Designing a nanobody against a Geminocystaceae ATP-binding protein

The target is an ATP-binding protein from Geminocystaceae, or possibly one domain of it: MEVFKQTSFIVNSDLVCLAEVLNQYETLKIDDISRQHWLECQLALAEGFTNAVRHAHKNKPKETAIEIYISVTPTSITIKIWDSGQPFNLIAFRELMGKKQDQLNTGGRGIEIIAKIADELSYERTSDQRNCLVMKKNFASVSL

The starting nanobody, numbered sequentially rather than by an antibody scheme, is: EVQLVESGGGLVQAGGSLRLSCVASGITVEDSSLAWYRQPPGNERDWVATIILEVGNYADSVKGRFTVSRDNAKNTLYLQMNSLEPEDTATYYCWDFFDKIWGQGTLVTVSS

Predicted starting complex, target first:
């Protein structure tokens, strides 16, 4: 059917919006991607959204925008999430990515799950004064 | 060391209900990414449900009949199964996405 699909949308910084975020993801489903890989990337999307709400926007109003872009091809999924958090959040991300796991049962562990799922992961400041989390997962086309 | 132990399976007549439990150790279910899968006799494992924060996500075949939930105090993931059908007969497994660990499973048999 369609080989490449994408969507871009904005939601409020409110955990009740997670259901809408996941519904948008489901509209992009294609048969080329195994169910296991699809579910793993769904989890990464959910954790990225939750990071924006709970950490990046900790002291911001629920109306604060979170922009999400999702692209699906037969061999890859790319997710980008923009938040309006402070640049300090990038320092915490880099320390988390460089640290050994000490305790898995803390609320800050969501980024570690994304790091285990994604082949490429970055969290960078953009010129419009936002932060952008980019995650990409590649799949072997042979399994088709 | 992470371990997942499922329980609550058994024999039930069609239209009945069961609640499955997955007790976790070595992780906390509140901070973990866990899912329910099932393996019907002679078939591959199929995804059933995932809980992400407070949002349950379900396979089409179980929507409206199954509910995933957790009890953080007991460190347990639950699957409430209502209006059971013979097609729900399977071994049910808890899956940990982060550690990539399965439990040993609990058998559910739904008789007509």
């Amino acid at each position: 059917m369609e080989v490449f699909k994408q969507t871009s949308f904005i939601v409020n910084s409110d955990l009740v919006c997670l259901a809408e975020v996941l519904n948008q993801y489901e509209t992009l489903k294609i048969d080329d991607i195994s169910r296991q890989h699809w579910l793993e990337c769904q989890l990464a999307l959910a954790e990225g959204f939750t990071n924006a709400v709970r950490h990046a926007h900790k002291n911001k109003p629920k109306e604060t925008a979170i922009e999400i872009y999702i692209s699906v091809t037969p061999t890859s999924i790319t997710i980008k999430i923009w938040d309006s958090g402070q640049p300090f959040n990038l320092i915490a991300f880099r320390e988390l990515m460089g640290k050994k796991q000490d305790q898995l049962n803390t609320g800050g562990r969501g980024i570690e799950i994304i790091a285990k799922i994604a082949d490429e992961l970055s969290y960078e400041r953009t010129s419009d004064q936002r932060n952008c989390l980019v995650m990409k997962k590649n799949f072997a086309s042979v399994s088709l | 060391e992470v371990q997942l132990v499922e329980s609550g399976g058994g024999l039930v007549q069609a239209g009945g209900s069961l609640r499955l439990s997955c007790v976790a150790s070595g992780i906390t279910v509140e901070d973990s990414s866990l899912a329910w899968y099932r393996q019907p006799p002679g078939n591959e494992r199929d995804w059933v449900a995932t809980i992400i924060l407070e949002v349950g996500n379900y396979a089409d075949s179980v929507k409206g009949r199954f509910t995933v939930s957790r009890d953080n105090a007991k460190n347990t993931l639950y699957l409430q199964m209502n209006s059971l059908e013979p097609e729900d007969t399977a071994t049910y497994y808890c899956w940990d996405f982060f550690d990539k660990i399965w439990g040993q499973g609990t058998l559910v048999t739904v008789s007509s």

Every structure and outcome here is a computed prediction, not an experimental measurement.

Is complex formation with the target predicted to be favoured or disfavoured by the binder mutations Leu53→Glu/Trp95→Ser/Lys100→Asn? Strongly disfavoured. In the parent sequence, meaning the best design so far, Leu53 in CDR2 rests against target Leu18, while Trp95 and Lys100 in CDR3 graze target Gln36 and Glu40. The variant cannot be placed reliably on the target, so the contacts single out no culprit.

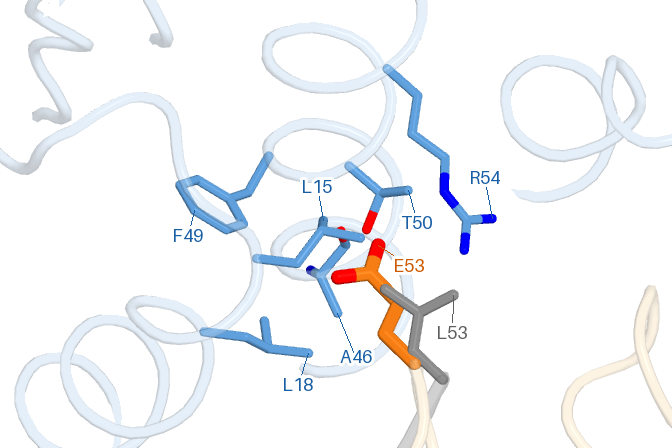
Leu53→Glu overlaid on the parent's pose near target Leu18 and Arg54, with the old side chain gray, the new one orange and target residues blue. In every panel, a dashed line is a polar contact in that particular model; only those that persist from model to model count as bonds in the text.

Any predicted binding penalty from Ser33→Gly/Leu53→Ser/Phe98→Arg? Yes, a large one. Ser33 in CDR1 normally meets target Leu43, and Phe98 in CDR3 lies among target Leu104, Glu112, Ile113 and Lys116, with a backbone hydrogen bond to that lysine. No dependable complex emerges, plausibly because two hydrophobic contact residues turn polar at once.

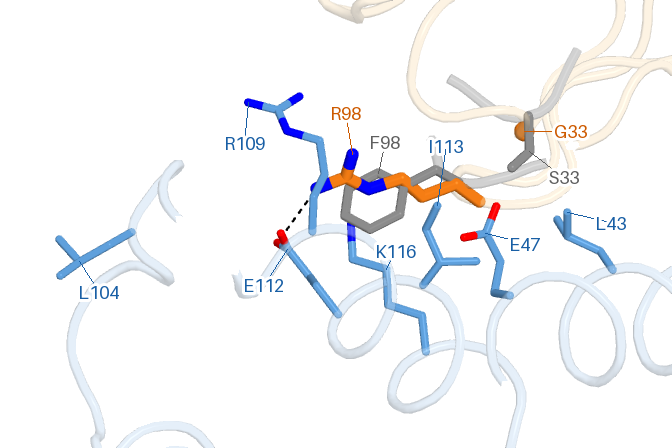
Phe98→Arg and Ser33→Gly with target Leu43, Leu104, Ile113 and Lys116.

Would you keep the Leu53→Ile/Phe98→Arg variant or drop it? Drop it; predicted binding suffers. Ile53 still reaches target Leu18, but Arg98 retains only target Ile113 and loses the backbone hydrogen bond. Arginine is therefore the likelier cause, perhaps because its charge sits poorly beside target Ile113 and the positive Lys116.

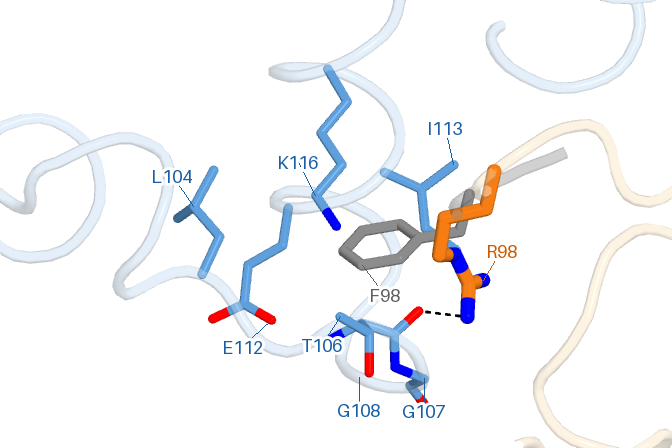
Phe98→Arg beside target Leu104, Glu112, Ile113 and Lys116.

Where does Asp31→Asn/Phe98→Leu/Lys100→Ala stand relative to the parent sequence in predicted binding? About level, so it is not adopted. Leu98 keeps the backbone bond and touches target Arg109, Glu112 and Ile113, suggesting that an aromatic ring is dispensable here. Binder positions 31 and 100 make only glancing contacts before and after. As the nanobody shifts, Phe97 gains target Lys116 and Ile117, while framework Tyr37 loses its hydrogen bond to target Gln36.

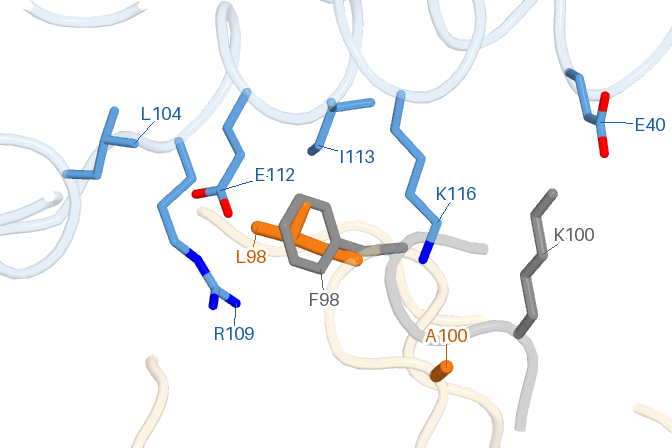
Phe98→Leu and Lys100→Ala with target Glu40, Arg109, Ile113 and Lys116.

Does Phe97→Leu favour or disfavour the modelled complex? Neither; formation is essentially unaffected. In CDR3, Phe97 spans target Leu39, Glu40 and Leu43 on a helix, whereas the smaller leucine holds only Leu39. The binder moves and sheds other contacts, but its Asp31 gains a salt bridge to target Arg109, which may compensate.

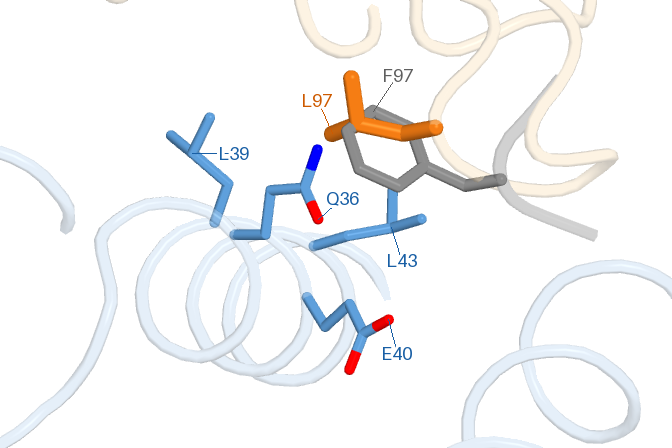
Phe97→Leu against target Gln36, Leu39, Glu40 and Leu43.

Is a binding penalty expected from Glu54→Ala/Phe97→Leu? None, and no bonus either. Position 54 in CDR2 has no lasting contact with either side chain, and Leu97 again keeps only target Leu39. The Tyr37 hydrogen bond goes, as do Phe98's contacts with target Leu104 and Glu112, apparently at little cost.

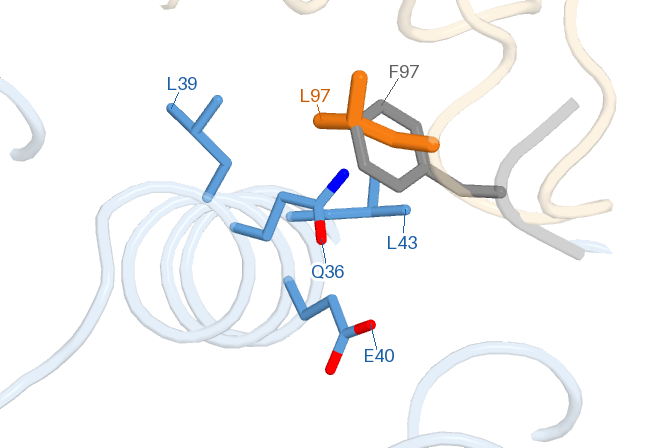
Phe97→Leu in the double mutant, near target Leu39, Glu40 and Leu43.

Would you keep or drop Asp31→Lys/Leu53→Val/Phe98→Arg? Drop it; predicted binding suffers badly, and no trustworthy arrangement is found. Arginine again replaces the well-surrounded Phe98, valine shortens the side chain facing target Leu18, and Lys31 reverses a charge near target Gly107. Since this fares worse than Leu53→Ile/Phe98→Arg, the lysine or valine probably adds to the damage.

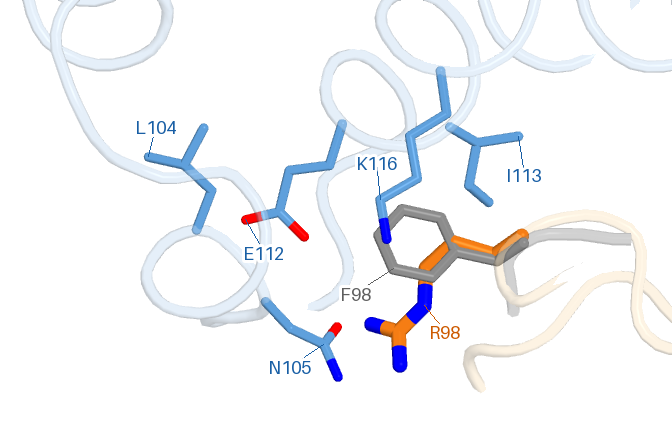
Phe98→Arg with target Leu104, Asn105, Glu112, Ile113 and Lys116.

Where does Ser33→Phe stand against the parent sequence? Ahead in predicted binding, and it becomes the new parent. Serine touches only target Leu43, while phenylalanine covers both Leu39 and Leu43, a helical turn apart. This lone mutation earns the credit, probably by burying more hydrophobic surface. The gain comes despite the loss of Tyr37's hydrogen bond, Phe97's contact with target Leu43 and Phe98's with target Leu104.

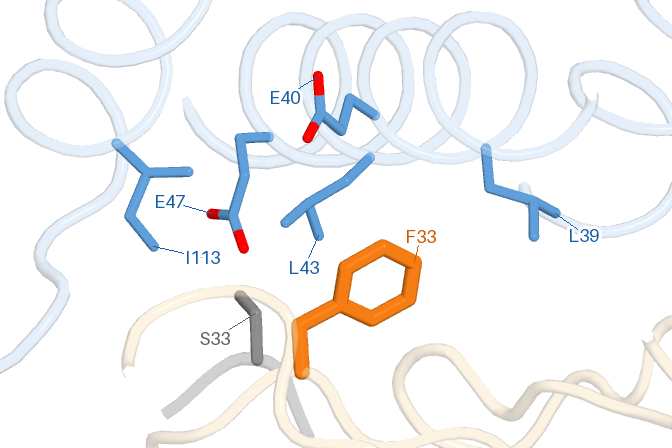
Ser33→Phe beside target Leu39, Glu40, Leu43 and Ile113.

Is complex formation favoured or disfavoured by Asp31→Ser/Val55→Trp? Neither, by prediction, so the parent sequence stays. Val55 in CDR2 sits against target Leu18, Ala19 and Leu22; the bulkier tryptophan trades Leu18 for Gln42. Ser31 meets target Arg109, where aspartate only skimmed Gly108. Phe33 and Phe98 add contacts and binder Ile52 loses target Ala46, so extra contacts need not mean a better design.

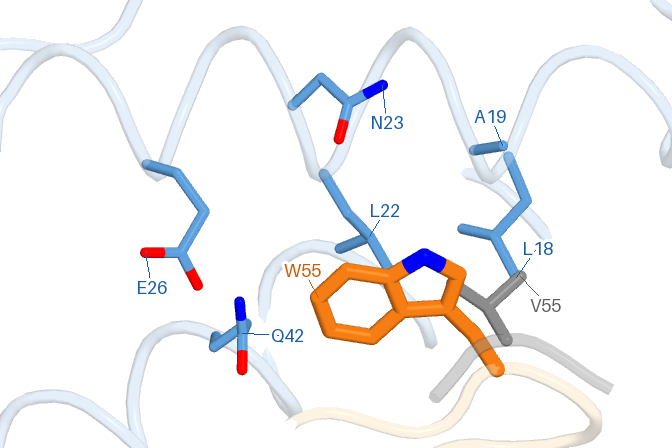
Val55→Trp among target Leu18, Ala19, Leu22 and Gln42.

Any binding penalty from Leu53→Glu/Glu54→Ala/Phe97→Leu? None; the prediction is a bonus, and all three mutations join Phe33 in the parent sequence. Glu53 stays against target Leu18 and adds a salt bridge to Arg54, though it lies near the target's like-charged Glu47. Leu97 keeps phenylalanine's contacts with target Gln36, Leu39 and Glu40 and adds a backbone hydrogen bond to Gln36, which binder Trp95 now bonds too. Ala54 makes no stable contact. The mutations at 54 and 97 were neutral together earlier, which points to Glu53, although that trial lacked Phe33.

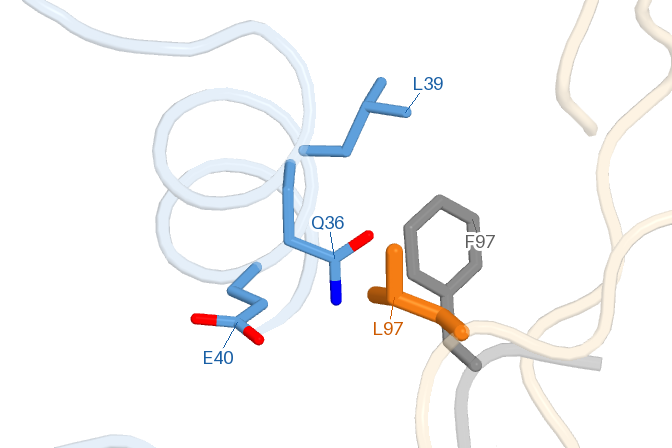
Phe97→Leu with target Gln36, Leu39 and Glu40.

Should Glu53→Asp/Asn57→Arg be kept or dropped? Dropped; expected binding falls sharply, and the binder's position becomes uncertain. The shorter aspartate may struggle to reach target Arg54, and arginine may be too large where CDR2's Asn57 just brushes target Gln42. Without a reliable structure, both explanations are guesses.

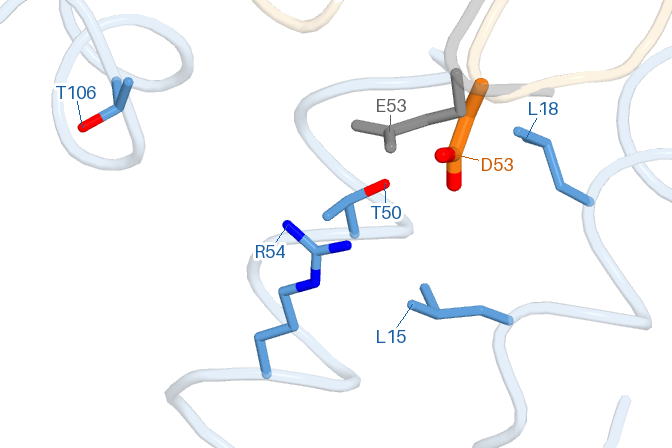
Glu53→Asp near target Leu18, Thr50 and Arg54.

How does Phe33→Met/Val55→Tyr/Leu97→Trp compare with the parent sequence in predicted binding? It falls behind. Met33 still covers target Leu39 and Leu43, but Tyr55 gives up target Leu18 and Ala19 for Gln42, and Trp97 touches only target Gln36, without the backbone bond. The nanobody shifts, losing the Glu53 salt bridge and Trp95 hydrogen bond, though Asn57 gains a bond to target Gln42. The two larger rings may be displacing it.

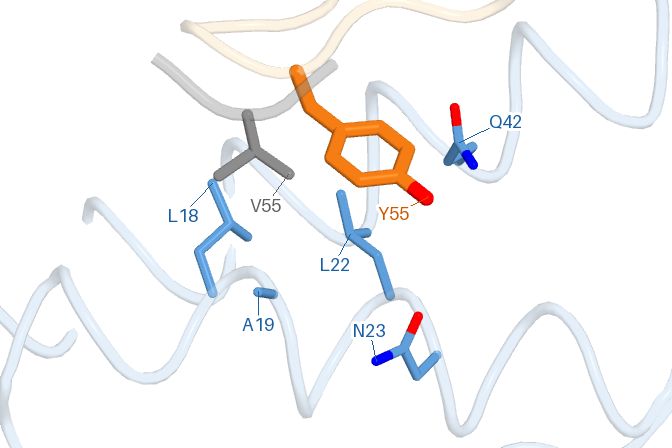
Val55→Tyr beside target Leu18, Ala19, Leu22 and Gln42.

Is the computed complex favoured or disfavoured by Glu30→Leu/Leu97→Tyr/Phe98→Gly? Heavily disfavoured, with no convincing binding mode. Glu30 in CDR1 has no regular partner, so suspicion falls on CDR3. Glycine removes the side chain lying against target Leu43, Ile113, Lys116 and Ile117, while tyrosine adds bulk and a hydroxyl where Leu97 meets the target helix.

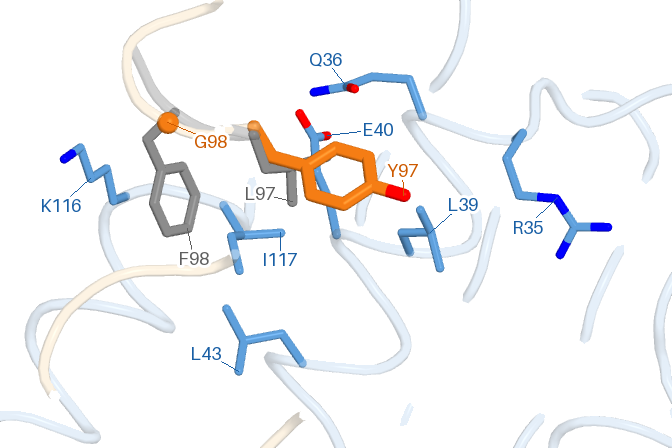
Leu97→Tyr and Phe98→Gly overlaid on the parent's pose, with target Gln36, Leu39, Leu43 and Ile117.

Does Glu53→Val/Leu97→Gly carry a predicted binding penalty? Yes, it does. Val53 touches target Leu18 and Ala46 but cannot form the salt bridge to Arg54. Gly97 loses target Leu39, Glu40 and the backbone bond, leaving a faint contact with Gln36. Either loss could matter, and a new hydrogen bond from binder Asn57 to target Gln42 does not make up for them.

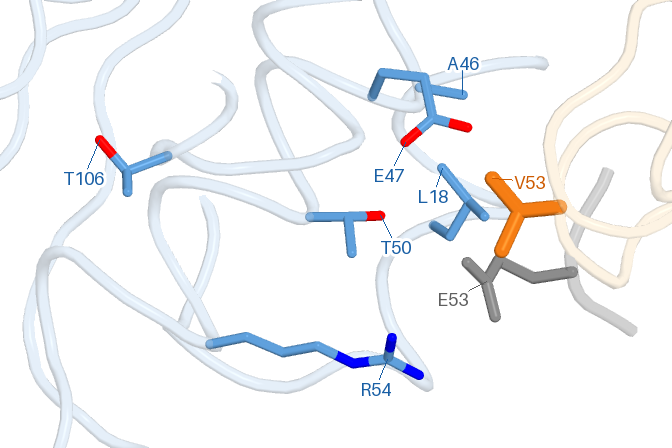
Glu53→Val with target Leu18, Ala46, Glu47 and Arg54.

Would you keep the Asn57→Leu/Phe98→Leu variant or drop it? Keep it; predicted binding improves, and it becomes the parent sequence. Leu57 settles against target Gln42, which asparagine hardly reached. Leu98 holds target Leu43 and Ile117 but releases Ile113 and Lys116. Among other adjustments, binder Phe33 exchanges target Leu39 for Ile113, and Lys100 gains a salt bridge to target Glu40. The leucines may allow a closer overall fit, but neither is tested alone.

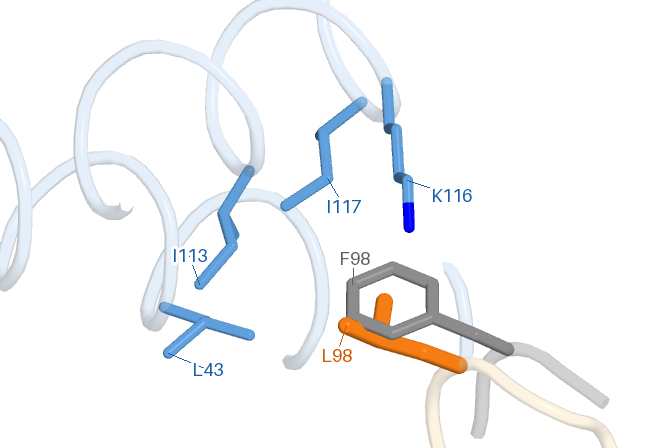
Phe98→Leu among target Leu43, Ile113, Lys116 and Ile117.

Where does Lys100→Arg stand relative to the parent sequence? Level in predicted binding, so lysine stays. Arginine preserves the salt bridge to target Glu40 and adds a contact with Gln36 to no evident benefit, suggesting that either positive side chain serves.

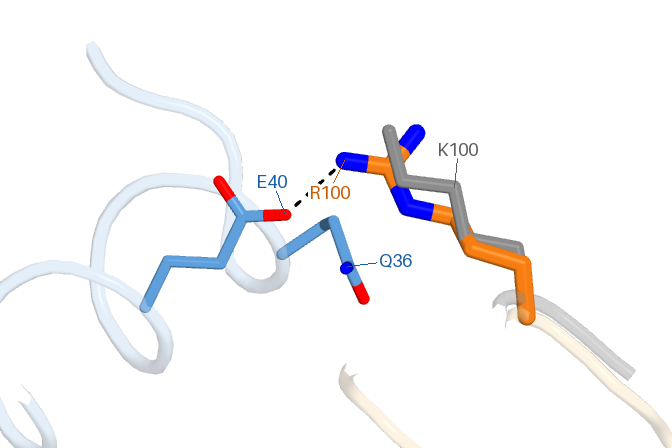
Lys100→Arg beside target Gln36 and Glu40.

The best design overall carries Ser33→Phe/Leu53→Glu/Glu54→Ala/Asn57→Leu/Phe97→Leu/Phe98→Leu, has a confidently modelled interface and is predicted to bind far better than the start: EVQLVESGGGLVQAGGSLRLSCVASGITVEDSFLAWYRQPPGNERDWVATIIEAVGLYADSVKGRFTVSRDNAKNTLYLQMNSLEPEDTATYYCWDLLDKIWGQGTLVTVSS

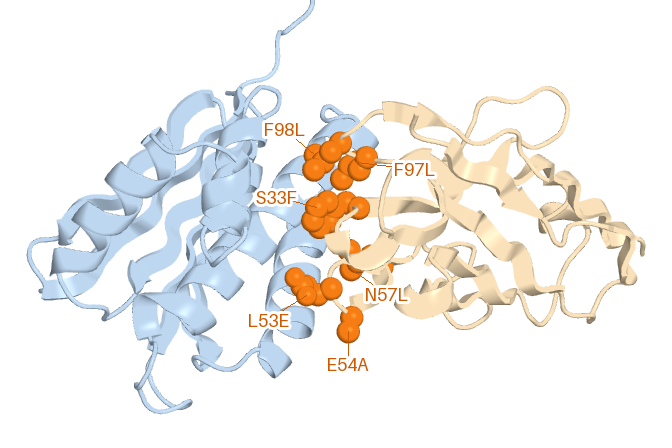
The whole final complex, with the target pale blue, the binder pale orange and the side chains that differ from the start as orange spheres.

The predictions favour a binder that covers the target's helices with suitably sized hydrophobic side chains. The clearest case is Phe33, over target Leu43 and Ile113. Binder Leu97 and Leu98 extend that cover across target Leu39, Leu43 and Ile117, with framework Trp47 against target Arg35 and Leu39. In CDR2, Ile52, Val55 and Leu57 together cover target Leu18, Ala19, Leu22 and Gln42.

Polar partners complete the favoured interface: binder Trp95 and Leu97 hydrogen-bond to target Gln36, Asp31 makes a backbone bond with target Arg109, and a positive residue at 100 pairs with target Glu40. Glutamate appears useful at binder position 53, although its salt bridge to target Arg54 is not evident in the final complex, and it also appears in a poor variant that replaces Trp95 and Lys100.

The predictions discourage arginine or glycine at binder position 98, glycine, tyrosine or tryptophan at 97, and Asp53 combined with Arg57, and they show no benefit from large rings at 55. Each of these warnings comes from mutations made in combination, so each is less certain than the preference for phenylalanine over serine at 33.